The site on this bacterial cupin type-2 domain protein mixes exposed nonpolar side chains with glutamates, an aspartate and arginines. A binder must cover the nonpolar patches without burying charges that have no partner. All structures and outcomes here are computed, so each change in binding is a prediction rather than a measurement.

Target: MRNEAMQPKNVHALTAKIVRGSDSYVAEQGSVYRSGVSAESVGSSMLWLGTISLPAGRRTSAHRHRGHETALLMTAGKEIEIWSGAALERCETVLPGDYLFIPAGVPHVAVNRSTENAEFLGARNDPAANESVVLMPELDEIVP

Starting antibody Fv: VH: EVQLVESGGGLVQPGGSLRLSCAASGYDFDYSVSHWVRQAPGKGLEWVGYNLQLHGHINYNEKFKGRFTISSDKSKNTAYLQMNSLRAEDTAVYYCSRFDLITLDDYWGQGTLVTVSS VL: DIQMTQSPSSLSASVGDRVTITCRASQAIGKYLAWYQQKPGKAPKLLIYSADYLQTGVPSRFSGSGSGTDFTLTISSLQPEDFATYYCQEQSGGLYTFGQGTKVEIK

Numbering is sequential along each chain. Binder residues are marked VH or VL, and unmarked residues belong to the target.

The first mutant is VH L101P + VH L104R + VL K31Y. VH L101 hydrogen-bonds to R64 through its backbone and touches L139, VH L104 lies against R64 and M136, and VL K31 forms a salt bridge with E28. The combination is predicted to weaken binding severely, and no reliable pose emerges. Backbone distortion, an arginine beside R64 and the lost salt bridge could all contribute.

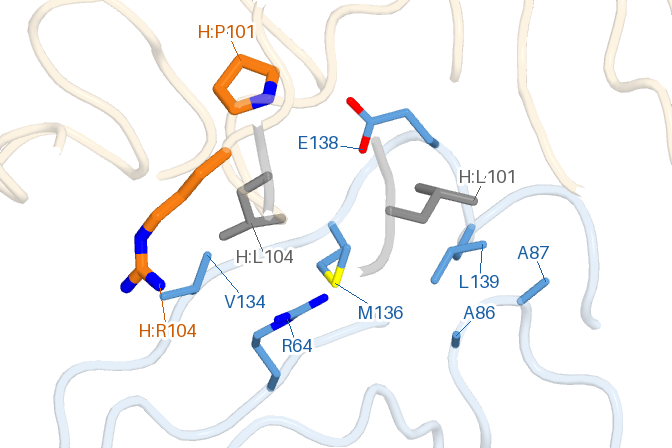
VH L101P and VH L104R on the parent pose near R64, M136 and L139, with old side chains gray, new ones orange and target residues blue. Here and below, any dashes link polar atoms that lie close in one sampled model; the text follows the consensus of the predictions, so the two can differ.

In VH H57L + VH I102E + VL Y32N + VL Q91A, the original residues contact, respectively, E141 and I142; R64; S61, L135, P137 and D140; and P137. This mutant underperforms badly in silico. Its placement is uncertain, but both VL replacements shorten side chains that cover P137.

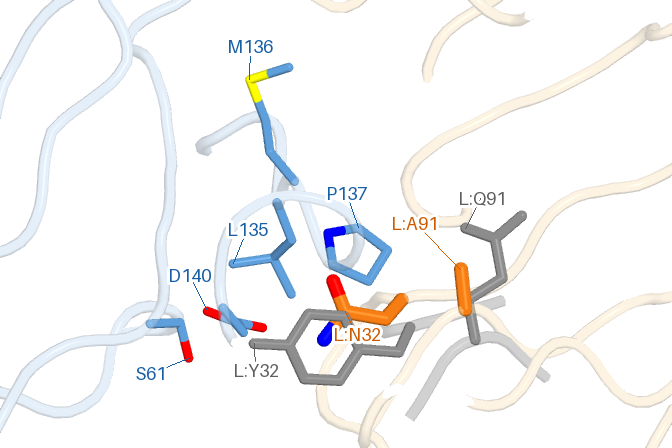
VL Y32N and VL Q91A on the parent pose near S61, P137 and D140.

VH H55R + VL Y53L + VL G93K alters a histidine touching I142 and bonded to the A87 backbone, a tyrosine against R66 and V134, and a glycine grazing E141. The replacements are expected to enhance affinity, and the mutant becomes the parent sequence. VH R55 bonds to the backbones of both A87 and L88, VL L53 keeps the V134 contact, and VL K93 remains peripheral. VL Y49 gains a hydrogen bond to R66, and VL Y96 settles against P137. Arginine's reach plausibly helps, although its share is not isolated.

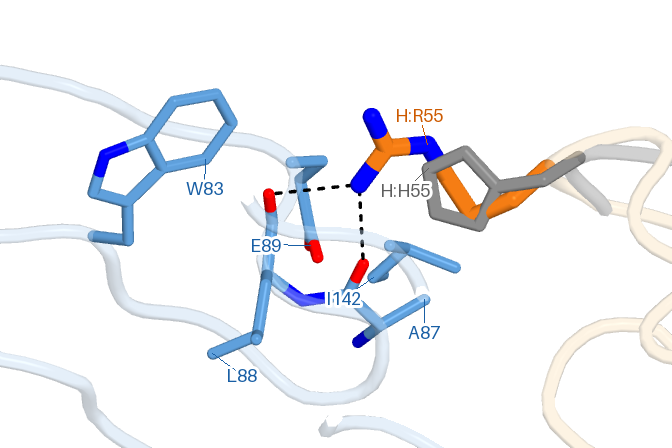
VH H55R with A87, L88 and I142.

VH Y31D + VH Y50R + VL Y32L removes tyrosines that respectively touch A86, skim E138 and E141, and hydrogen-bond to S61 and D140. The predicted effect is strongly negative, with no dependable pose. Leucine cannot supply the hydrogen bonds of VL Y32, which may be part of the cost.

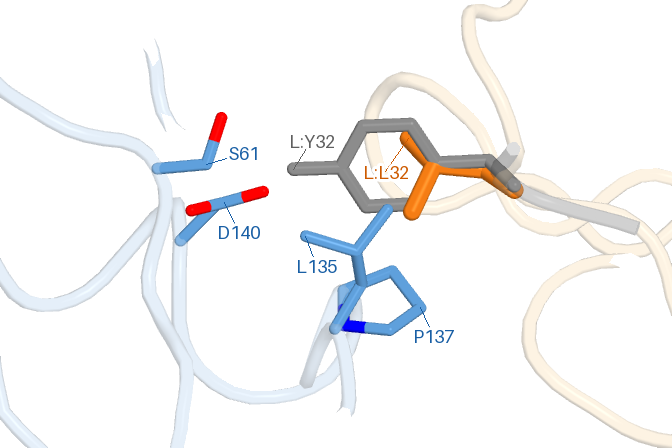
VL Y32L with S61, L135, P137 and D140.

In VH Y50D + VH L104V + VL G94D, the tyrosine and glycine lie at the margin of E141, while the leucine covers R64 and M136. The mutant is expected to reduce affinity sharply. Its pose is unresolved, but the added carboxylates may be repelled by E138 and E141.

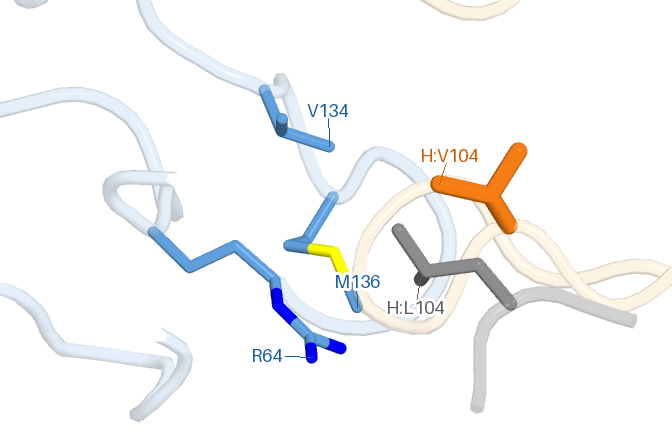
VH L104V on the parent pose near R64 and M136.

VL D52N + VL G94F + VL Y96D changes an aspartate with no stable contact, the glycine near E141, and a tyrosine that covers P137 and E138 and bonds to the E138 backbone. It falls far below the parent sequence in silico and yields no trustworthy pose. Exchanging a ring for a negative charge beside E138 is a likely liability.

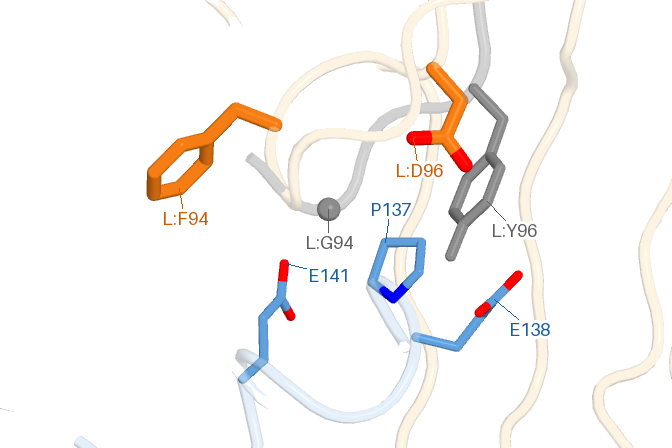
VL Y96D and VL G94F with P137, E138 and E141.

VH V33K replaces a valine resting against E138. Alone, it is predicted to weaken binding drastically, leaving no credible pose. Although lysine complements glutamate in charge, this position probably lacks room for a long, charged side chain.

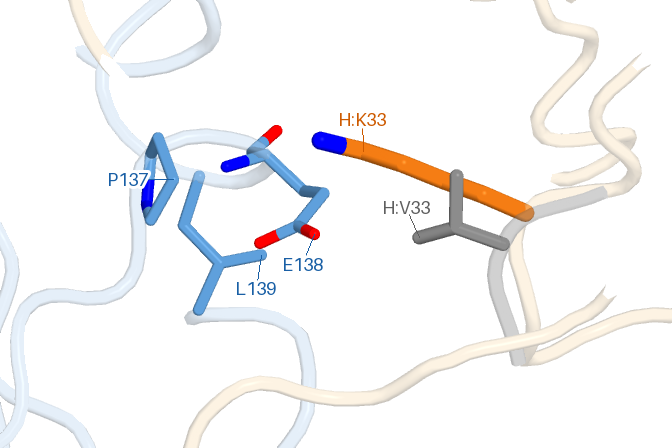
VH V33K on the parent pose near E138.

VL L53Y + VL Q91T + VL S92F + VL Y96F involves residues that touch, in order, V134, P137, nothing consistently, and P137 and E138. The predicted effect is large and negative, and the pose is undetermined. VL Y53 is tolerated in the starting design, so suspicion falls more on the changes in the third VL loop.

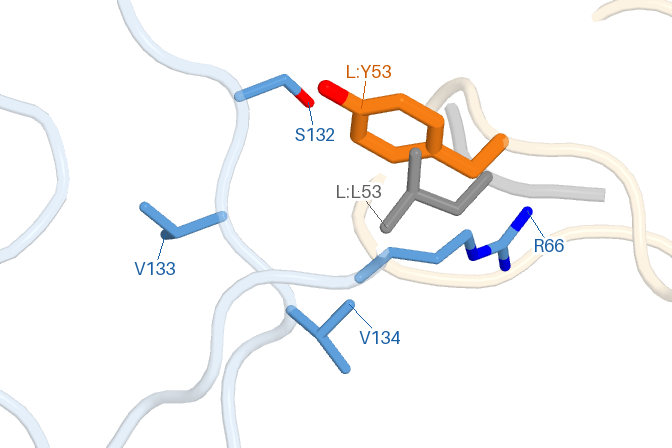
VL L53Y on the parent pose near R66 and V134.

VH V33K + VL Q91Y + VL Y96P alters side chains surrounding P137 and E138. The mutant underperforms by a wide margin in silico, without a settled pose. The lysine alone could account for this, so little can be inferred about the VL replacements.

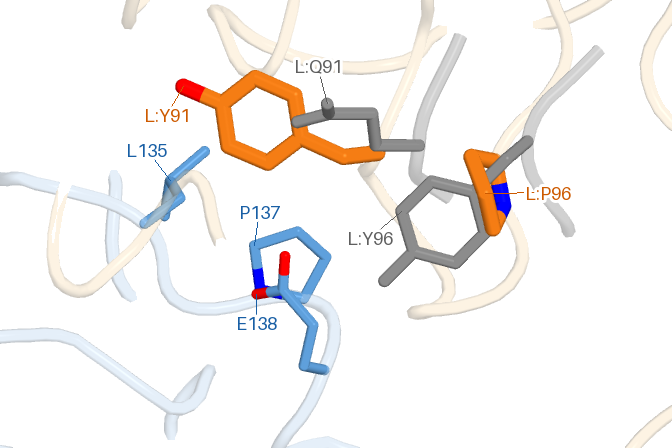
VL Y96P and VL Q91Y on the parent pose near P137 and E138.

In VH L54Y + VH F99T + VL Y49P + VL Y96R, the outgoing residues contact A87; E138; R66 and V134; and P137 and E138. The set is expected to reduce affinity. VH Y54 additionally reaches E89 and VL R96 forms a salt bridge with E138, but VH T99 loses contact and VL P49 only brushes R66. These losses, with that of the bond to the E138 backbone, appear to outweigh the gains.

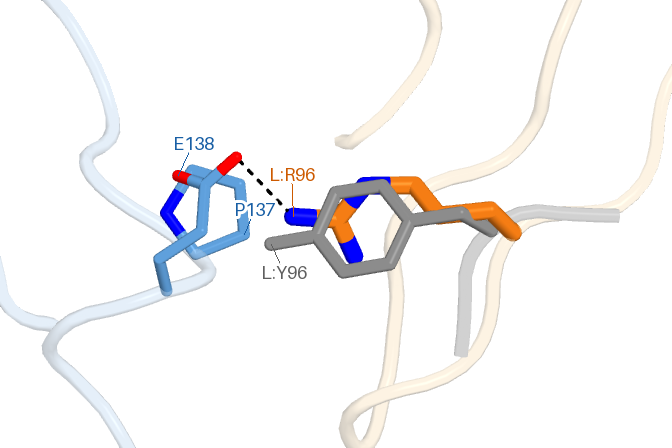
VL Y96R with P137 and E138.

VH Y31E + VL L53R + VL Y96R puts charges in place of residues touching A86, V134, and P137 and E138, respectively. The predicted effect is negative. VH E31 still meets A86, VL R53 leaves V134 to hydrogen-bond with S132, and VL R96 again pairs with E138. The exposed ion pair may not repay the lost V134 packing and backbone bond.

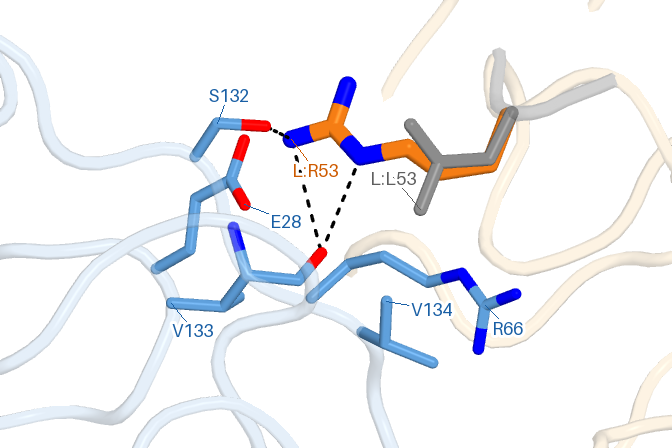
VL L53R with R66, S132 and V134.

VH Y50Q replaces a tyrosine in faint contact with E138 and E141. Predicted binding is essentially unchanged, and the parent sequence is retained. The glutamine grazes E138, while VH H57 and VH N59 gain hydrogen bonds to E141 and VL Y96 loses its packing on E138. These shifts may cancel.

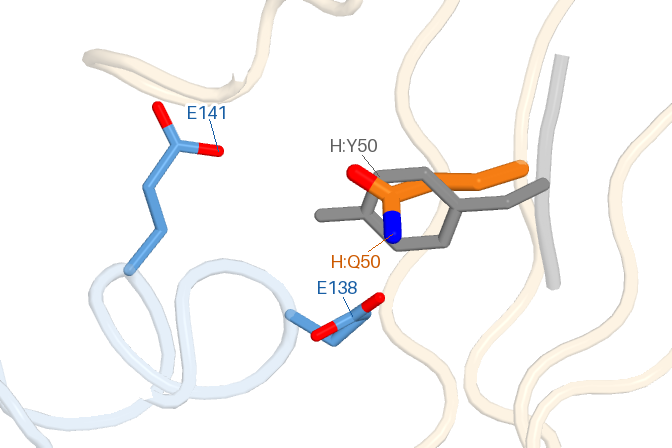
VH Y50Q with E138 and E141.

VH L101V + VL Y32D + VL Y96H changes the leucine now contacting R64, A86 and A87, together with the tyrosines flanking P137. It is predicted to weaken binding greatly, and no firm pose results. Smaller side chains probably leave gaps, and VL D32 would face the like charge of D140.

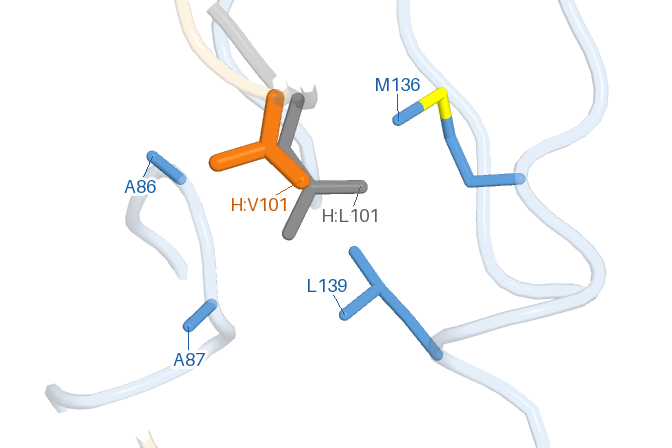
VH L101V on the parent pose near A86, A87 and L139.

VH N59Q lengthens a side chain that has no persistent target contact. The mutant outperforms in silico and becomes the parent sequence. The glutamine only just reaches E141, but VH H35 now hydrogen-bonds to E138 and VH Y50 to its backbone. The benefit thus seems indirect, arising from a better fit around E138.

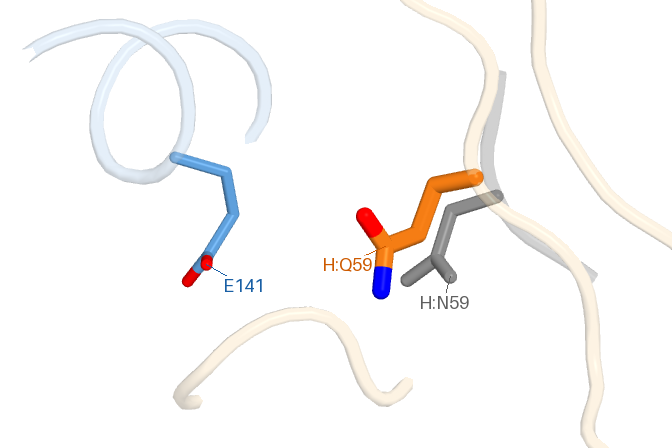
VH N59Q with E141.

VH F99L + VL L54R + VL S92Y + VL Y96F replaces residues marginal to E138 and R66, a serine without steady contact, and the tyrosine over P137 and E138. The mutant is predicted to strengthen binding and is carried forward. VL F96 keeps the packing but gives up the backbone hydrogen bond, while the other new residues make little or no contact. The contacts do not explain the gain, though they suggest the hydroxyl is dispensable here.

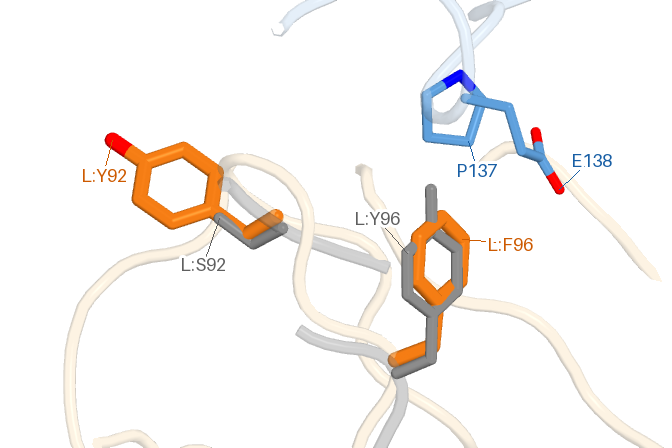
VL Y96F and VL S92Y with P137 and E138.

In VH L101F + VL L53A + VL F96P, the original residues contact R64, A86, A87 and L139; V134; and P137 and E138. A steep loss of affinity is expected, and no convincing pose is found. Phenylalanine may crowd the VH site, while alanine and proline offer less nonpolar surface.

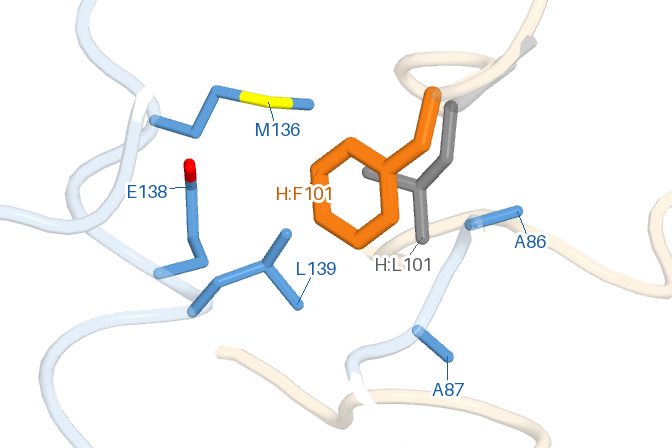
VH L101F with A86, A87 and L139.

The best design carries VH H55R + VH N59Q + VH F99L + VL Y53L + VL L54R + VL S92Y + VL G93K + VL Y96F. It far outperforms the starting design in silico, with a confidently modelled interface.

Final sequence: VH: EVQLVESGGGLVQPGGSLRLSCAASGYDFDYSVSHWVRQAPGKGLEWVGYNLQLRGHIQYNEKFKGRFTISSDKSKNTAYLQMNSLRAEDTAVYYCSRLDLITLDDYWGQGTLVTVSS VL: DIQMTQSPSSLSASVGDRVTITCRASQAIGKYLAWYQQKPGKAPKLLIYSADLRQTGVPSRFSGSGSGTDFTLTISSLQPEDFATYYCQEQYKGLFTFGQGTKVEIK

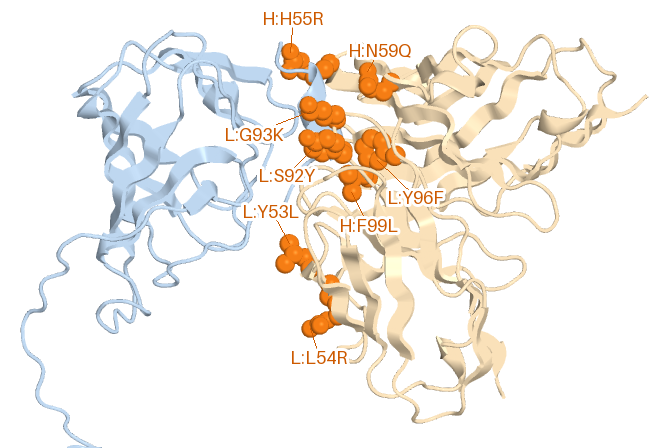
The final complex, with the target pale blue, the binder pale orange and side chains differing from the start as orange spheres.

The predictions favor close, mostly uncharged packing along V134 to I142. P137 is covered by tyrosine at VL 32, which also bonds to S61 and D140, glutamine at VL 91, and phenylalanine or tyrosine at VL 96. E138 suits a compact valine at VH 33 and hydrogen bonds from VH H35 and VH Y50, apparently aided by glutamine at VH 59. Leucines at VH 101, VH 104 and VL 53 cover L139, M136 and V134, while the backbones of VH L101 and VH I102 and the side chain of VL Y49 engage R64 and R66, respectively. Positive charge fits at the edges, with VH R55 at the A87 and L88 backbone and VL K31 at E28.

The clearest replacement to avoid is lysine at VH 33. On the weaker evidence of combined replacements, the predictions also disfavor changing VL Y32, VL Q91 or VH L101, adding carboxylates near the acidic helix, and placing proline or a charged residue at VL 96, even one that forms a salt bridge.